Engineer: The target is a type II toxin-antitoxin system RelE/ParE family toxin from Chitinophagaceae: MAHTIVITPFAHNDEYEAYTWYEEQRIGLGEELLKELETAYQKISNNPEHYSFIDERKELRDFLIHRFPYLVVYRINGNTVEIIAVHHGKKHPSKKHGDKK

The starting nanobody, numbered sequentially along its chain, is: QVQLQESGGGLVQAGGSLRLSCAASGYTISDRTMGWYRQAPGKEREFVAAIKRSGILFYADSVKGRFTISRDNAKNTVYLQMNSLKPEDTAVYYCAAGNPWFLINPYWGQGTQVTVSS

Analyst: None of these binders has been made or tested; all structures and binding effects are predictions.

Engineer: In the model, does the binder change K52R tighten or loosen the complex?

Analyst: It tightens the modelled complex greatly, and this mutant becomes the reference, the design to build on and compare against. In CDR2, lysine forms a salt bridge with target E15. Arginine keeps it and also reaches target E38, probably thanks to its broader charged group. Binder R53 gives up E38, while S54 gains a hydrogen bond to it.

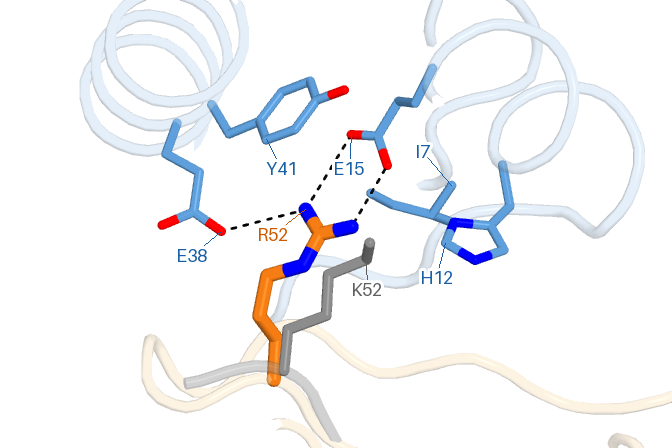
K52R near target H12, E15 and E38, with the old side chain gray, the new one orange and target residues blue. These views use one predicted model apiece and draw its polar contacts as dashes; the text goes by what most predictions agree on, which may be fewer bonds.

Engineer: Do R52Q, F58P and F102L strengthen the binder's hold?

Analyst: No, predicted binding gets far weaker, with no reliable pose. In the reference, R52 pairs with target acids, F58 rests on target I7 and H12, and F102 in CDR3 lies against the target's helices. Losing a charge and both rings could undermine all of this, but the effects can't be separated.

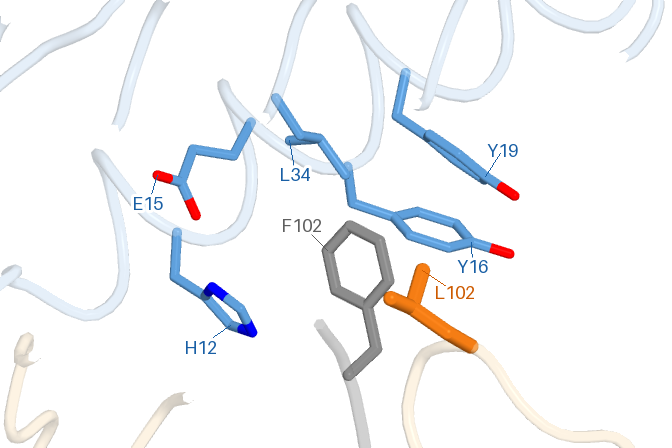
F102L, overlaid on the reference pose, with target H12, Y16, Y19 and L34.

Engineer: I56V, F58L and N105G: keep or toss?

Analyst: Keep; predicted binding improves, making this the reference. V56 retains target I5 and I7 but lets go of E38 and Y41. L58 adds target T8 and P9 to I7 and H12, so leucine may fit there better. Binder position 105 makes no lasting contact either way. R53 takes the salt bridge with target E38 back from R52. No single change can claim the gain.

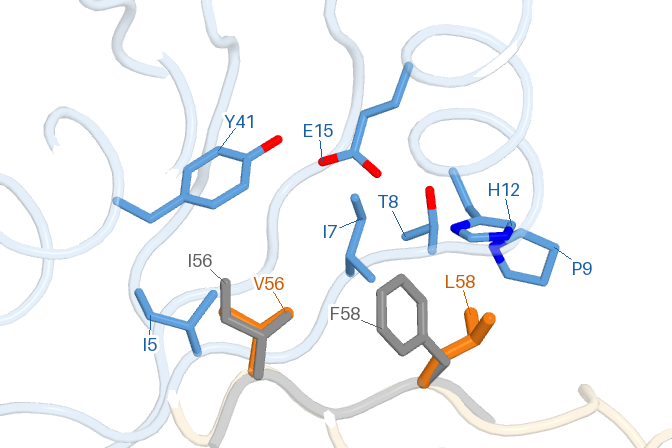
I56V and F58L beside target I5, I7, T8, P9 and H12.

Engineer: Is T28P harmful or helpful to the complex?

Analyst: Neither; it is predicted to be roughly neutral and isn't carried forward. This CDR1 position has no stable contact with the target as threonine or proline, which probably explains the indifference.

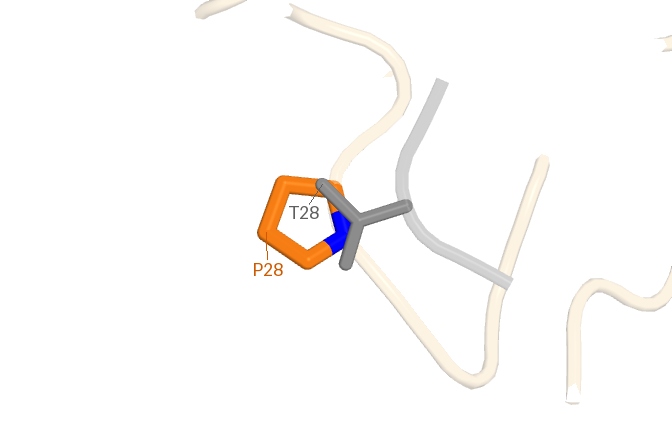
T28P, with no target residue near enough to draw.

Engineer: Give a verdict on T33V, L58I and W101I: tighter, looser or the same?

Analyst: Much looser in the model, so the reference stays. Binder position 33 remains off the interface. I58 holds only target H12, perhaps because branching near the backbone fits poorly beside I7, T8 and P9. In CDR3, W101 spans target E31, L34, K35 and E38, whereas isoleucine reaches only L34. Which loss matters is unclear.

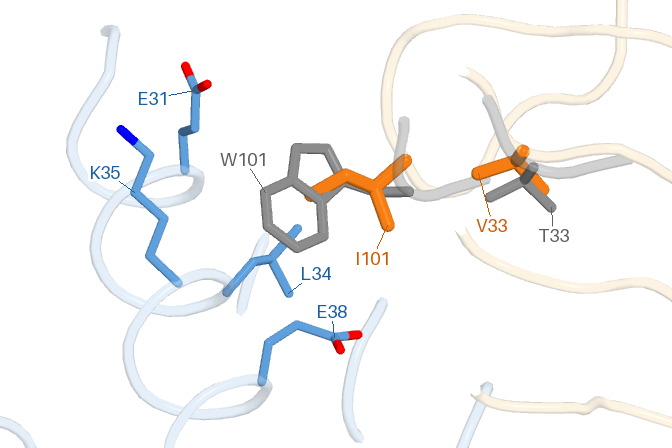
W101I and T33V with target E31, L34, K35 and E38.

Engineer: Does W101I with I104R tighten or loosen the modelled complex?

Analyst: It loosens the predicted complex sharply. I101 keeps target L34 and E38 but loses E31 and K35. Further along CDR3, I104 sits against target Y16, which arginine only grazes. Either change could be responsible, and both are dropped.

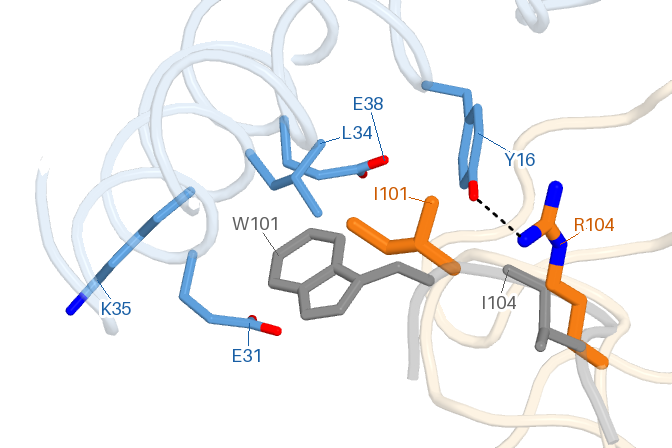
W101I and I104R with target Y16, E31, L34, K35 and E38.

Engineer: Do R53K, S54H and W101H strengthen the hold on the target?

Analyst: No, computed binding is far weaker. K53 preserves the salt bridge to target E38, and H54 adds contact with target Q42. H101 hydrogen-bonds to target E31 and keeps L34 but leaves K35 and E38, while binder I104 slips off target Y16. The new polar contacts may not repay the lost packing.

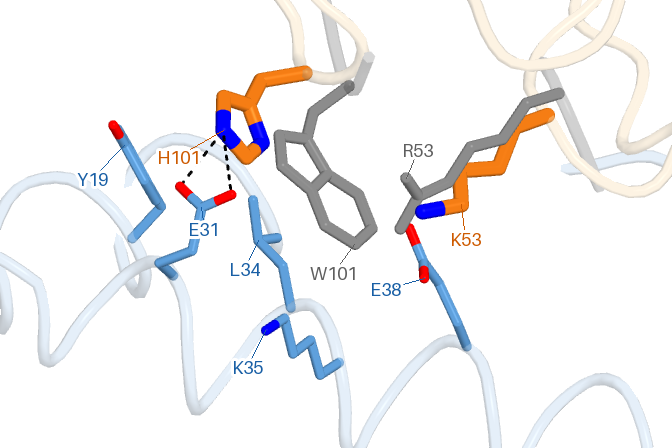
W101H and R53K near target E31, L34, K35 and E38.

Engineer: V56Y, L57M and W101Y: keep or toss, binding-wise?

Analyst: Toss; predicted binding worsens greatly. Binder L57 forms backbone hydrogen bonds with I5 and I7 on a target strand, and its side chain covers T4 and V6. Methionine keeps the bonds but loses that packing. Y101 covers less helix than tryptophan, and Y56 gaining target Y41 apparently can't compensate.

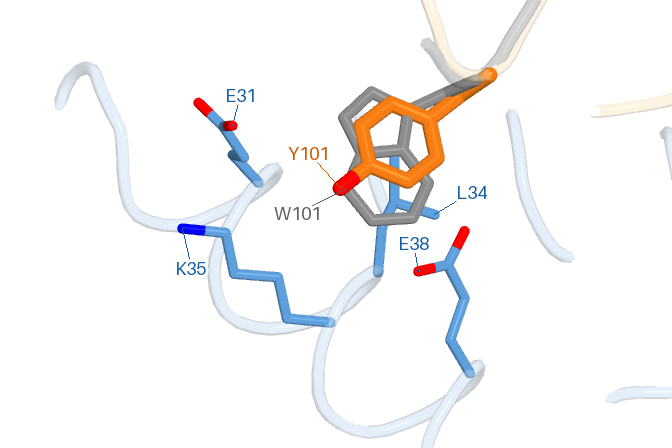
W101Y beside target E31, L34, K35 and E38.

Engineer: Is I104R alone harmful or helpful?

Analyst: Very harmful, by prediction. Packing against target Y16 disappears, and arginine finds no steady partner. Binder W101 also shifts from target E31 toward H12 and E15. A long, charged side chain seems ill suited here, and this change could account for the earlier result when paired with W101I.

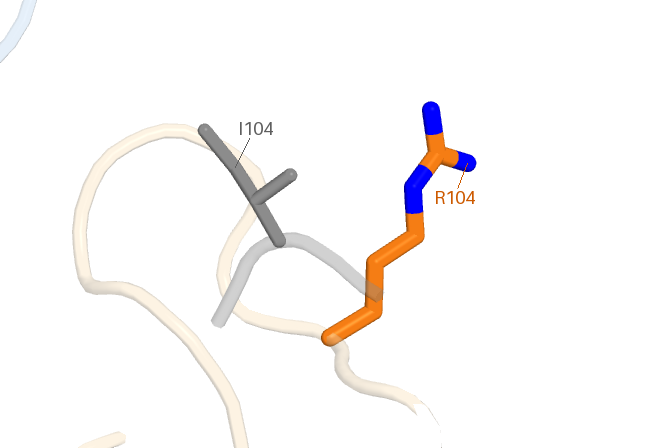
I104R, with the earlier binder overlaid on the new pose and no target residue close enough to draw.

Engineer: What is the verdict on P100N with W101I: tighter, looser or the same?

Analyst: Tighter in the model, and this becomes the reference. Neither residue at binder position 100 holds the target, and I101 touches only target L34. Binder F102 gains target E15 and S54 hydrogen-bonds to E38, though R53 loses its salt bridge and I104 eases off target Y16. Removing proline may let CDR3 settle differently, but neither change appears alone. Tryptophan is evidently dispensable in this setting.

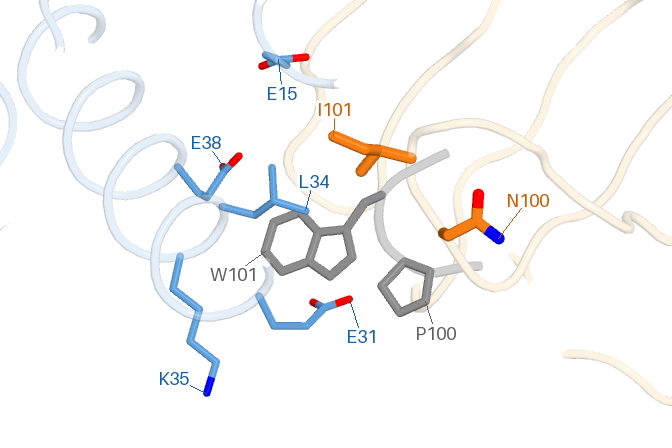
W101I and P100N with target E15, E31, L34, K35 and E38.

Engineer: Do R52K, S54A and L57R tighten or loosen the complex?

Analyst: They loosen it greatly in the prediction. K52 keeps the salt bridge to target E15 but lacks arginine's hydrogen bond to H12. A54 has no hydroxyl to offer target E38. R57 keeps the backbone pairing but loses target V6. Binder R53 gains salt bridges to target E31 and E38, apparently too little to offset this.

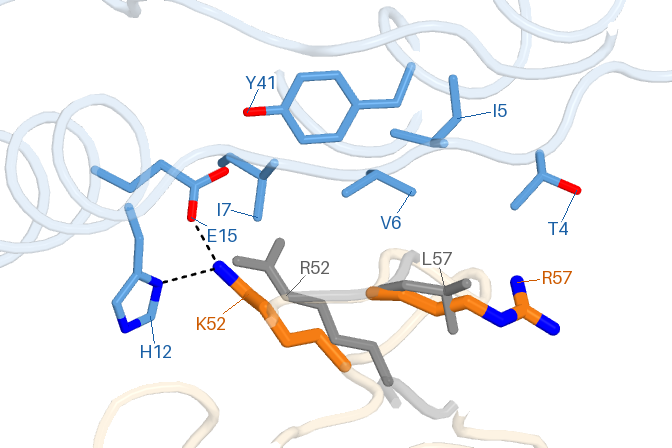
L57R and R52K with target T4, I5, V6, I7, H12 and E15.

Engineer: Do R52Q and G55W strengthen the binder's grip?

Analyst: No, expected binding falls steeply. Neutral glutamine only brushes target I7, H12 and E15, giving up arginine's salt bridge and hydrogen bond. W55, for all its bulk, hardly meets target I5, just like glycine. The loss at binder position 52 is the likelier cause.

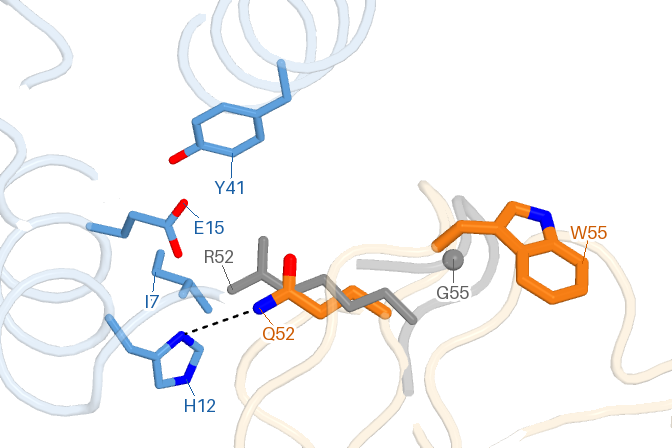
R52Q and G55W near target I7, H12, E15 and Y41.

Engineer: F102Y and I104T: keep or toss?

Analyst: Toss; modelled binding is far worse. F102 nestles among target H12, E15, Y16, Y19 and L34, while tyrosine retains only H12 and Y16. Its hydroxyl may be hard to accommodate in that largely nonpolar patch. T104 also loses a faint touch on target Y16, so the blame may be shared.

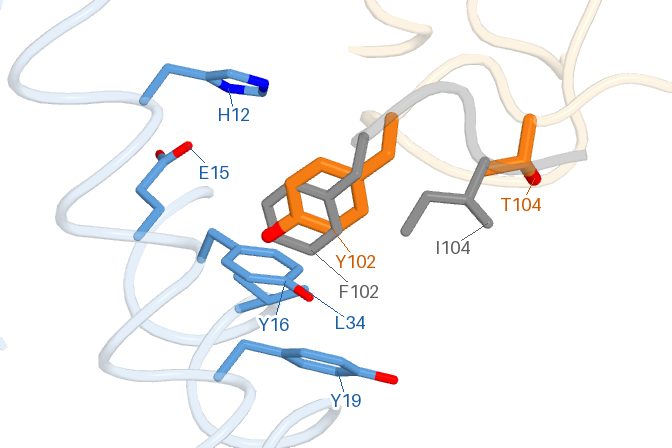
F102Y and I104T with target H12, E15, Y16, Y19 and L34.

Engineer: Are V56L, L57V and F102M harmful or helpful?

Analyst: Very harmful in the model, and no dependable pose emerges to show new contacts. In the reference, V56 and L57 hold the target strand while F102 holds the helices. All stay hydrophobic, which suggests that side-chain shape matters too.

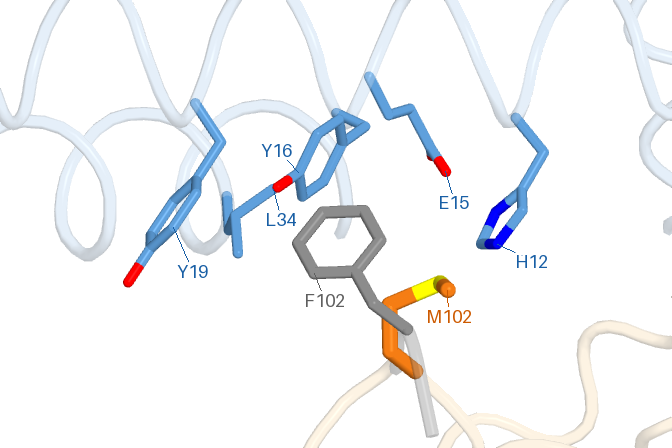
F102M, superimposed on the reference pose, with target H12, E15, Y16, Y19 and L34.

Engineer: Your verdict on S54G, G55A and V56I: tighter, looser or the same?

Analyst: Looser, as predicted. G54 trades serine's hydrogen bond with target E38 for a backbone bond to Q42. A55 still only skims target I5, and I56 adds target Y41. Losing the hydroxyl or moving the glycine may disturb this part of CDR2, though the contacts don't settle it.

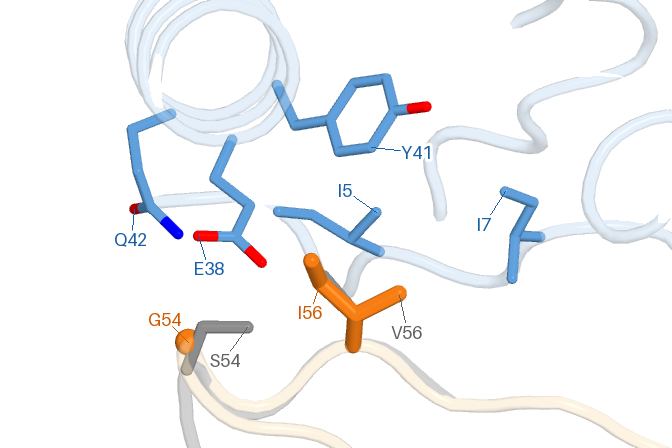
V56I and S54G beside target I5, I7, E38, Y41 and Q42.

Engineer: Do R52G and L58R tighten or loosen the complex?

Analyst: They loosen the computed complex greatly. G52 has no side chain to reach target H12 or E15. R58 takes over the E15 salt bridge but loses target T8 and P9. The bridge from framework K64 to target E82 also goes, as does I101's contact with target L34. Supplying the charge from elsewhere seems no substitute.

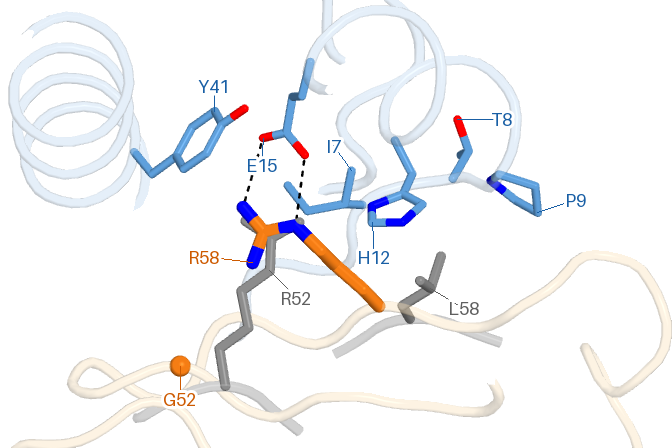
L58R and R52G with target I7, T8, P9, H12 and E15.

Engineer: Do L58I, I101V and F102D strengthen binding?

Analyst: No, it is predicted to weaken drastically. D102 loses all of phenylalanine's contacts, plausibly because a small acid suits neither the nonpolar patch nor nearby target E15. I58 again loses target T8 and P9. V101 gains target E15, Y16 and a backbone hydrogen bond to H12 without rescuing the mutant.

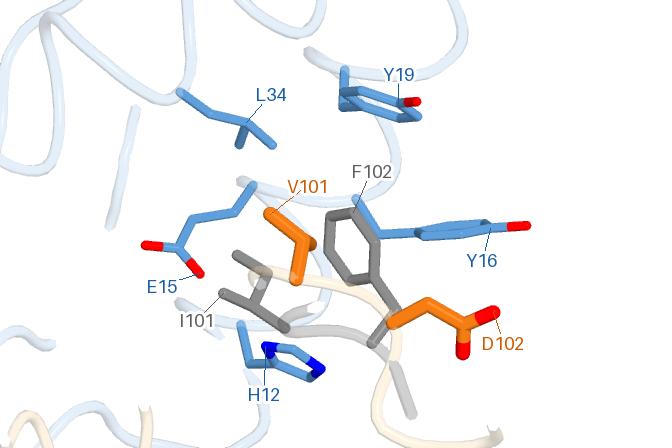
I101V and F102D with target H12, E15, Y16, Y19 and L34.

Engineer: R52Y: keep or toss?

Analyst: Toss; predicted binding is much worse, and the binder adopts a different pose. Tyrosine hydrogen-bonds to target H12 and the backbone of I7, but cannot form the salt bridge with E15. Hydrogen bonding without the charge appears insufficient.

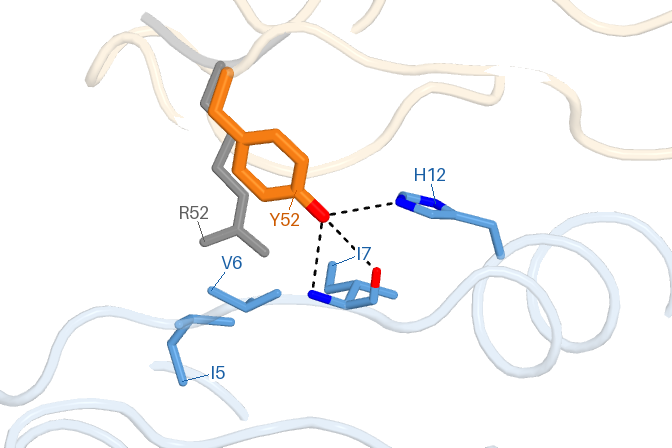
R52Y, with the earlier binder overlaid on the new pose, near target I5, V6, I7 and H12.

Engineer: Which design comes out best overall?

Analyst: The one carrying K52R, I56V, F58L, P100N, W101I and N105G, predicted to bind far better than the start, with a confidently modelled interface: QVQLQESGGGLVQAGGSLRLSCAASGYTISDRTMGWYRQAPGKEREFVAAIRRSGVLLYADSVKGRFTISRDNAKNTVYLQMNSLKPEDTAVYYCAAGNNIFLIGPYWGQGTQVTVSS

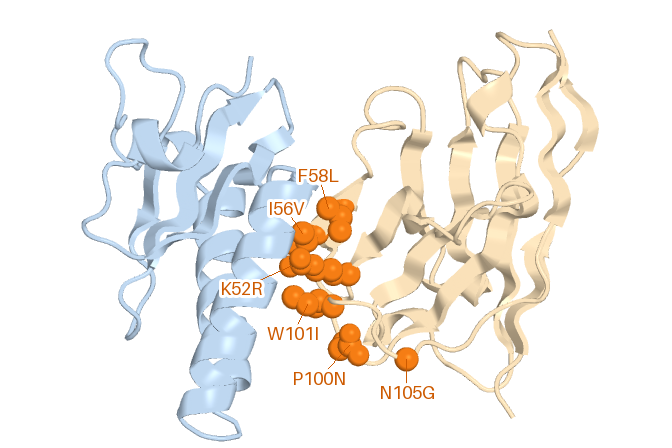
The whole final complex, with the target pale blue, the binder pale orange and side chains that differ from the start as orange spheres.

Engineer: What does this target want from a binder?

Analyst: The predictions favor a CDR2 that pairs with the target strand through L57's backbone, with aliphatic V56, L57 and L58 covering target T4 through P9. They favor arginine at binder position 52, engaging target E15 and H12, and serine at 54 for target E38. Binder Y59 against target V6 and K64 paired with target E82 complete that side.

In CDR3, they favor phenylalanine at 102 among target H12, E15, Y16, Y19 and L34. Isoleucine at 101 serves against target L34 when accompanied by N100.

They argue most directly against lysine or tyrosine at binder position 52 and arginine at 104. Replacing L57 or F102, or putting isoleucine at 58, also looks unfavorable, though that evidence comes only from combined changes.